Substitutions at the interface between a nanobody and a Flavobacterium sorting signal domain

The target was a T9SS sorting signal type C domain-containing protein from an unclassified Flavobacterium, possibly represented here by a single domain. Its site consisted mainly of β-strands and adjoining loops, with a short helical turn near the N terminus.

Target sequence: TNPVFNSNQVIIYKNPSNDFVINTGNAIMSIVKVFDIRGRLIQEKKAINANHTIINVGDTNEVLLVQITSQDGVVVTKKVIR

Starting nanobody sequence: QVQLQESGGGLVQPGGSLRLSCAASGRIYRRRSVSWFRQAPGKEREFVAVAGSNDAENFYADSVQGRFTVSRDDAKNTVYLQMNSLKPEDTAVYYCAILGASYRYGDGNYWGQGTQVTVSS

Predicted structure:
């Protein structure tokens, strides 16, 4: 099946190296953008073409907005606390 | 040309309620999350809430969790921010934004002009 890309299937957690690991289940992501609480773009990864990726955003005490775009152009935004 | 426009701001007493609207052009609205930010005098702009597109979840800054609710009316390309139990610290200019857009002739962030919310007795 070709499931619809939605927020419920996106899992983000930190690994022991303090990177964010993003897993989109059955969906393939193409781009991840990370914004800070001011709305500034602080990290971007393109051409992912996978259902998982690792993003290092450095040390921060603030909430981040992680925007994930599927290969079909569907966009999901998640709140992540460092 | 206006791409995003907020409305519904005003003066309200502490404990009161207010509903903001963010009207977007159809070009930038479709399948996009709409974010709310606010900026109080002398402070940096801060995140308030995200209205998710399609099945995406909505989420909120800790300072407004449980008091503010976002909703969408996709037929009108409009997002709402329902603000309840307002406090003087919620006084700010409220902005809606569509972040990280990729459109013909324009990648980037789209911001509204803002609407003033004042919570004061």
């Amino acid at each position: 099946t070709n499931p619809v890309f939605n927020s419920n299937q996106v899992i983000i957690y930190k690994n022991p190296s303090n990177d964010f690991v993003i897993n989109t289940g059955n969906a393939i992501m193409s781009i991840v953008k990370v914004f800070d609480i001011r709305g500034r773009l602080i990290q971007e990864k393109k051409a992912i073409n996978a259902n998982h990726t690792i993003i290092n955003v450095g040390d921060t005490n603030e909430v981040l907005l992680v925007q994930i775009t599927s290969q079909d152009g569907v966009v999901v935004t998640k709140k992540v606390i460092r | 040309q206006v791409q995003l426009q907020e409305s519904g701001g005003g003066l309200v007493q502490p404990g009161g309620s207010l509903r903001l609207s963010c009207a977007a052009s159809g070009r930038i609205y479709r399948r996009r999350s709409v974010s709310w930010f606010r900026q109080a005098p002398g402070k940096e702009r801060e995140f308030v809430a995200v209205a998710g597109s399609n099945d995406a979840e909505n989420f909120y800054a800790d300072s407004v969790q449980g008091r503010f609710t976002v909703s969408r009316d996709d037929a009108k390309n409009t997002v709402y921010l329902q603000m309840n139990s307002l406090k003087p610290e919620d006084t700010a200019v409220y902005y809606c934004a569509i972040l990280g857009a990729s459109y013909r002739y324009g990648d980037g962030n789209y911001w509204g002009q803002g609407t003033q919310v004042t919570v004061s007795s």

Residues were numbered sequentially along each chain, without an antibody numbering scheme. All structures and binding outcomes were predictions, and none was tested by experiment. Initially, the nanobody framework lay against the target's I37–G39 loop, CDR1 and CDR2 met the target strand containing V75 and T77, and CDR3 reached target K33, F35 and Q67. Each mutant was compared with the template, the best design up to that point.

The first mutant carried S33P in CDR1 and A56P in CDR2. Binder S33 had hydrogen-bonded to target T77, and A56 had grazed target S7. The pair was classified as affinity-enhancing in the prediction and became the template. P33 packed against target V75. P56 made no stable contact, but its neighbors D55 and E57 gained hydrogen bonds to target S7. The prolines may have stiffened the loops in a suitable shape, although their contributions could not be separated.

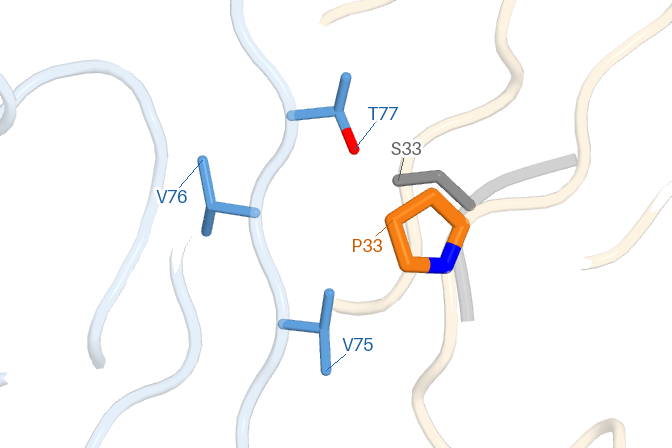
S33P beside target V75, V76 and T77, with the old side chain gray, the new one orange and target residues blue. Each close-up shows one of several predicted models, with close polar atoms joined by dashes; a bond that most other predictions lack is treated as absent in the text.

The second mutant combined G100M and D107E in CDR3. The backbone of G100 had bonded to target K33, while D107 had no lasting contact. Our calculations indicated that the pair favored complex formation, and both were carried forward. M100 kept the backbone bond, and E107 remained unengaged. Nearby, binder A101 gained a backbone bond to target K33 and packed on target L41, and S102 bonded to target E44. Replacing a flexible glycine plausibly helped to settle the loop.

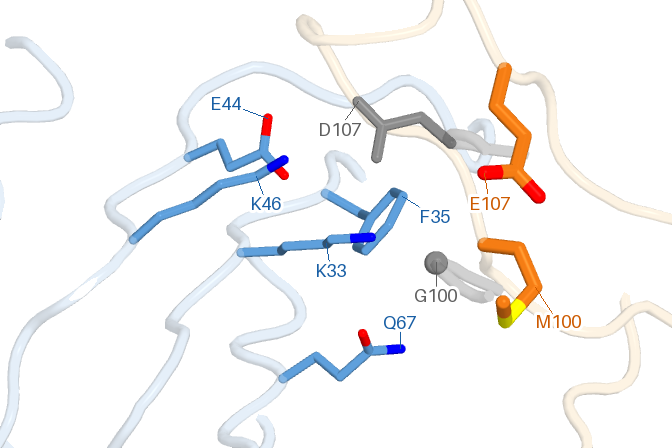
G100M and D107E with target K33, F35, E44, K46 and Q67.

The third mutant introduced P56K and R104L. Binder P56 had no steady partner, and R104 lay near the like charge of target K46. Predicted binding moved sharply downward, and the template was retained. No reliable binding arrangement emerged. Any relief of charge repulsion was evidently insufficient, perhaps because CDR2 had lost the constraint of its proline.

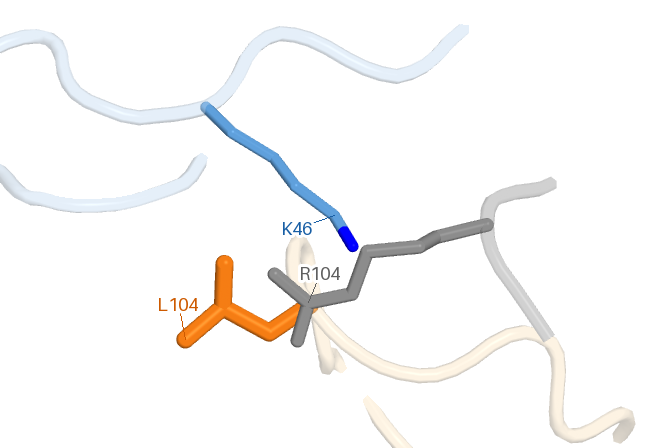
R104L near target K46, with the mutant overlaid on the template's pose.

In the fourth mutant, R32S and E57Q replaced binder residues that rested on target V75 and S7, respectively. The pair was predicted to be strongly affinity-reducing and was discarded. The nanobody could not be placed with confidence. Serine lacks arginine's long packing surface and glutamine lacks glutamate's charge, and either loss could have mattered.

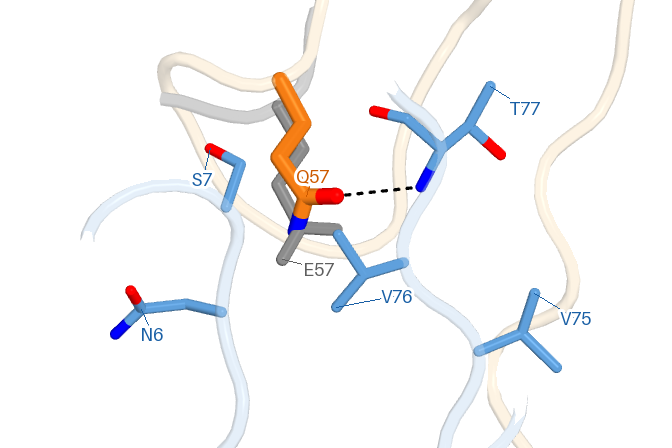
E57Q with target N6, S7, V75, V76 and T77.

The fifth mutant carried S53L and E57D in CDR2, where S53 had brushed target V75 and E57 had packed on target S7. The calculations favored complex formation, and this mutant became the template. L53 only skimmed target V74 and V75. D57, however, packed on target N6 and hydrogen-bonded to both backbone and side chain of S7, which also gained a bond from the backbone of binder P56. The shorter acid probably fitted this turn more closely, though leucine may have contributed.

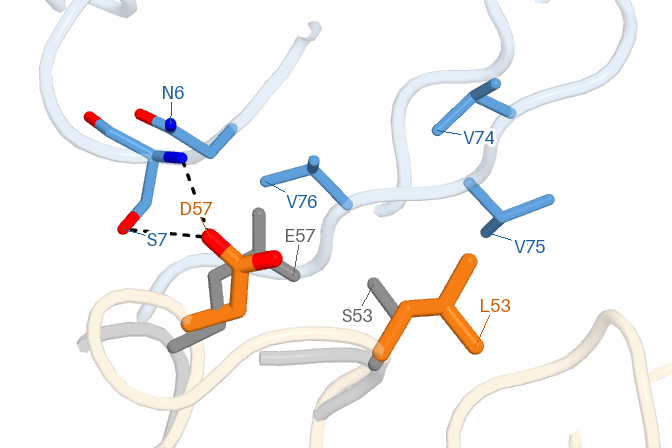
E57D and S53L with target N6, S7, V74, V75 and V76.

The sixth mutant combined P33L and P56T. Binder P33 had lain against target V75, and the backbone of P56 had bonded to target S7. Computed binding fell steeply, leaving the template in place. No dependable complex was obtained. Since leucine is also hydrophobic, the result suggested that the compact shape or backbone restraint of one or both prolines mattered.

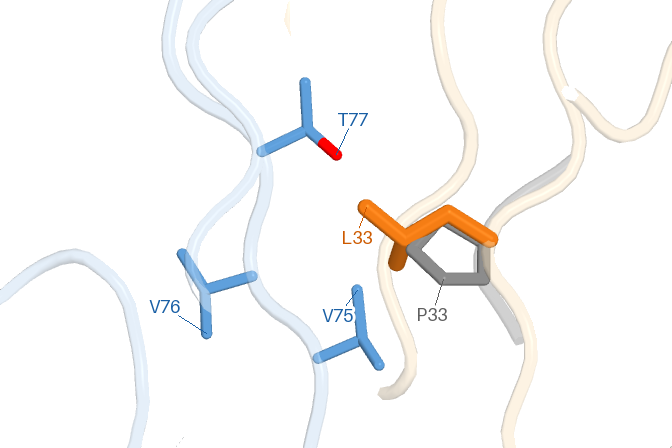
P33L near target V75, V76 and T77, overlaid on the template's pose.

The seventh mutant introduced L53E and Y105N. Binder L53 had lightly touched target V74 and V75, and Y105 had just reached target K46. The predicted classification was strongly affinity-reducing, and neither substitution was kept. The binding orientation was uncertain. A carboxylate beside valines may have been unfavorable, but such marginal contacts did not readily explain so large an effect.

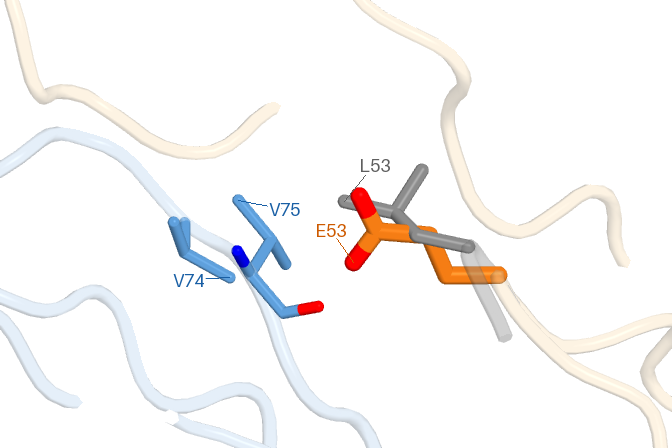
L53E beside target V74 and V75.

The eighth mutant carried P33I and D57Y, altering the binder's packing on target V75 and its hydrogen-bonding partner for target S7. Our calculations indicated that the pair heavily disfavored complex formation, so the template stood. No convincing pose was found. A bulky tyrosine could hardly reproduce aspartate's close polar fit, and the branched isoleucine may have disturbed CDR1.

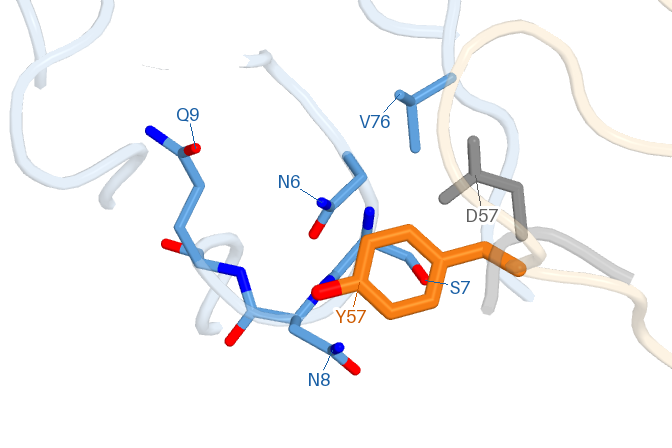
D57Y with target N6, S7, N8, Q9 and V76, overlaid on the template's pose.

In the ninth mutant, D57N and S102R replaced binder residues that hydrogen-bonded to target S7 and E44, respectively. The direction of predicted binding was steeply downward, and the pair was dropped. The model offered no trustworthy complex. Although arginine could in principle pair with target E44, it may have been too large for the position. Asparagine, meanwhile, preserved aspartate's size but is a weaker hydrogen-bond acceptor.

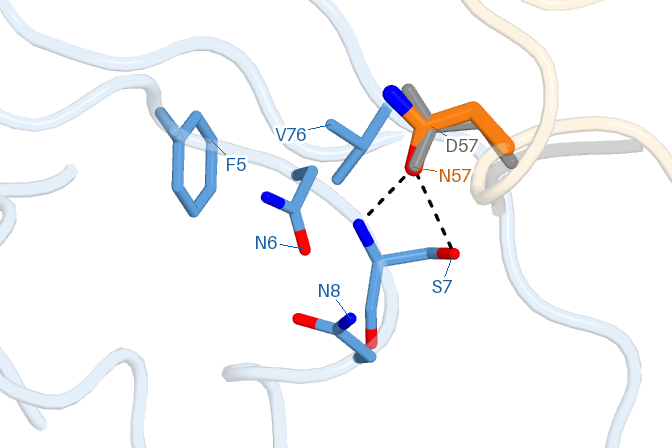
D57N with target F5, N6, S7, N8 and V76.

The tenth mutant combined S102A and Y105Q in CDR3. S102 had bonded to target E44, and Y105 had grazed target K46. It was classified as markedly affinity-reducing in the model and was not adopted. A102 merely brushed target K33, and Q105 had no stable partner. Binder A101 and Y103 lost their packing on target L41, and framework R45 lost a backbone bond to target R38. The serine hydroxyl, the tyrosine ring or both may therefore have positioned the surrounding loop.

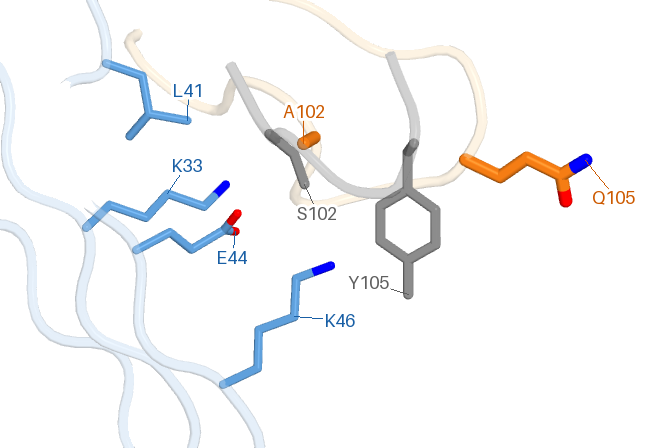
S102A and Y105Q with target K33, L41, E44 and K46.

The eleventh mutant introduced R31Y and Y103F. Binder R31 had skimmed target V75, whereas Y103 had packed on target L41, Q43 and E44 and hydrogen-bonded along that strand. The calculations were essentially neutral toward complex formation, and the template was unchanged. Y31 remained peripheral. F103 packed along target L41–E44 and kept its backbone bond to E44, while the bonds to the I42 and Q43 backbone disappeared. The tyrosine hydroxyl thus appeared dispensable.

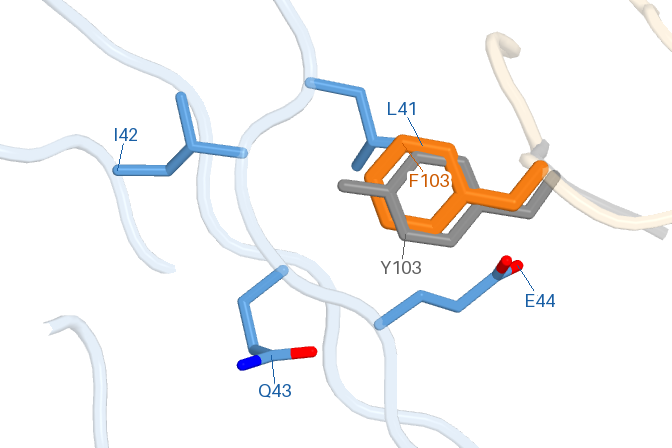
Y103F against target L41, I42, Q43 and E44.

The twelfth mutant paired D57N with L99T. Binder D57 had engaged target N6 and S7, while L99 had packed on target F35 and bonded through its backbone to target Q67. Predicted binding dropped greatly, and the template was kept. No well-defined complex resulted. Besides the loss of charge in CDR2, the smaller, polar threonine probably covered the target's phenylalanine poorly.

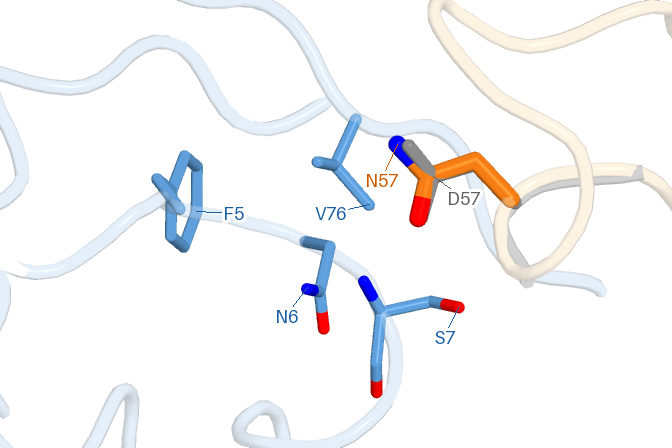
D57N with target F5, N6, S7 and V76, overlaid on the template's pose.

The thirteenth mutant carried Y103I and R104G. Binder Y103 had lain along target L41–E44, and R104 had made glancing contact with target E44 and K46. The pair was predicted to be roughly affinity-neutral and was not carried forward. I103 retained only its packing and backbone bond with target E44. G104 made no steady contact, and binder R45 lost a backbone bond to target R38. Neither the ring nor the arginine seemed essential, although opposing effects could have cancelled.

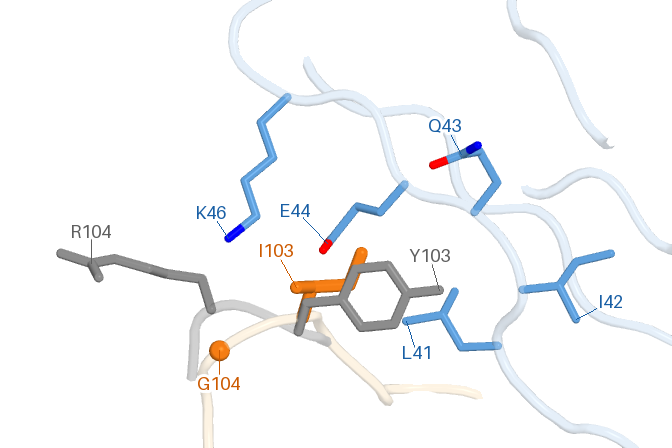
Y103I and R104G with target L41, I42, Q43, E44 and K46.

The fourteenth mutant combined D57Y and F59L in CDR2. D57 had bonded to target S7, and F59 had packed against target L65 and T77–K79. Our calculations indicated that complex formation was strongly disfavored, and both were rejected. Y57 bonded to the backbone of target F5 and packed on F5, N6, V74 and V76, but lost S7. L59 no longer reached target L65. Backbone bonds from binder R45 to target R38, and from M100 and A101 to target K33, also vanished, suggesting that the new packing came with a shift of the whole nanobody.

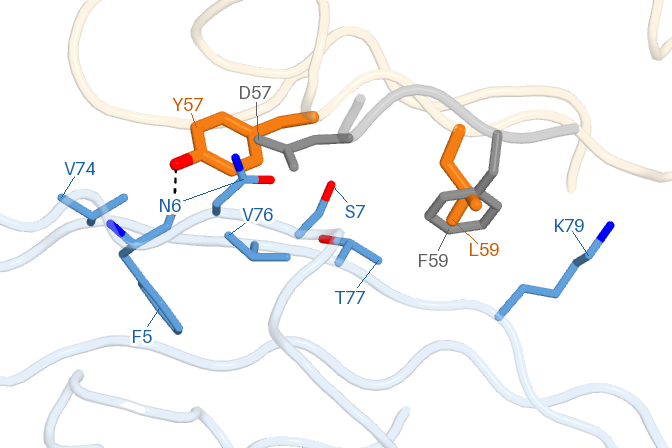
D57Y and F59L with target F5, N6, S7, V74, V76, T77 and K79.

The fifteenth mutant introduced S102Y and N109T in CDR3. S102 had hydrogen-bonded to target E44, and N109 to the backbone of target G39. Modelled binding declined sharply, so the template remained. The pose could not be established. Tyrosine would put its hydroxyl much farther out than serine, and threonine might fall short of the target backbone, so either bond could have been lost.

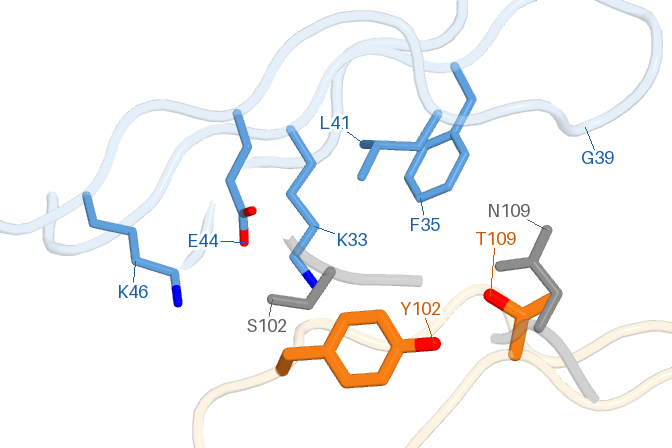
S102Y and N109T with target K33, F35, G39, L41, E44 and K46, overlaid on the template's pose.

In the sixteenth mutant, P33N and Y103D replaced binder residues that packed on target V75 and the strand around target E44, respectively. The computed classification was strongly affinity-reducing, and the pair was set aside. N33 still packed on V75 and added hydrogen bonds to target V75 and T77. D103, however, lost steady contact, while binder A101 released target L41 and S102 released target E44. Because phenylalanine and isoleucine had been tolerated here, repulsion between aspartate and target E44 was a plausible cause, although P33N could not be excluded.

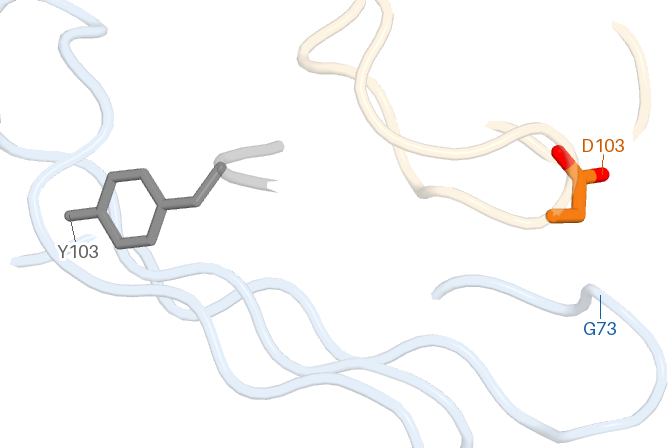
Y103D with target G73, showing the template binder overlaid on the mutant's pose.

The seventeenth mutant carried L99I and Y105E. Binder L99 had contacted target F35 and Q67, and Y105 had lightly touched target K46. The calculations strongly disfavored complex formation, and the template was retained. No credible arrangement was obtained, despite the possible charge pairing with K46. Isoleucine, like threonine, branches close to the backbone and may have fitted poorly against F35. Alternatively, Y105 may have supported CDR3 in a way its target contacts did not reveal.

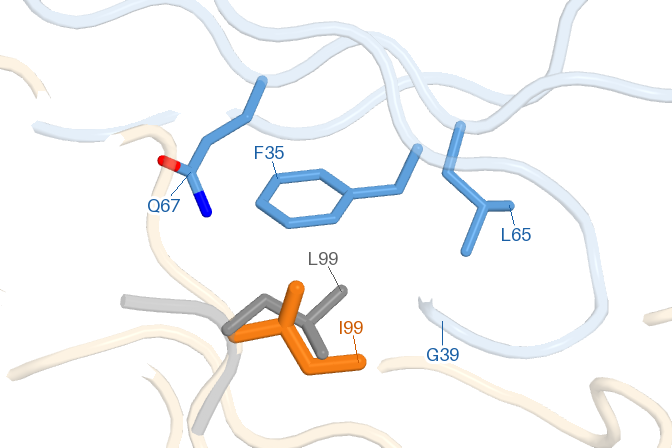
L99I with target F35, G39, L65 and Q67, overlaid on the template's pose.

The best design overall was the fifth mutant, which accumulated S33P, S53L, A56P, E57D, G100M and D107E. Its modelled interface was confident, and its predicted binding was far better than that of the starting nanobody.

Final nanobody sequence: QVQLQESGGGLVQPGGSLRLSCAASGRIYRRRPVSWFRQAPGKEREFVAVAGLNDPDNFYADSVQGRFTVSRDDAKNTVYLQMNSLKPEDTAVYYCAILMASYRYGEGNYWGQGTQVTVSS

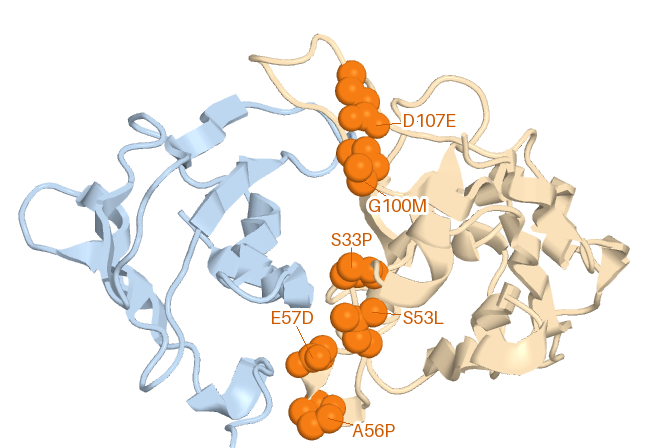
The final complex, with the target pale blue, the binder pale orange and side chains that differ from the start as orange spheres.

Taken together, the predictions favored a binder that engaged this target through both framework and loops, although the paired substitutions left individual preferences provisional. In the framework, which was never varied, F37 and F47 packed around the target's I37–G39 loop, R45 hydrogen-bonded to it, and binder E44 and D62 formed salt bridges with target R38 and K79. In CDR1 and CDR2, the predictions favored R32 and a compact proline at 33 against target V75, proline at 56, a short acid at 57 for target S7, and phenylalanine at 59 spanning target L65 and T77–K79.

In CDR3, they favored leucine at 99 against target F35, backbone bonds from 100 and 101 to target K33, a small hydroxyl-bearing residue at 102 for target E44, an aromatic or aliphatic residue at 103, and retention of Y105 and N109. Binder positions 31 and 104 appeared more permissive. The changes to avoid, on these predictions, were loss of either proline, an uncharged or bulky residue at 57, β-branching at 99, replacement of S102, and an acid at 53 or 103.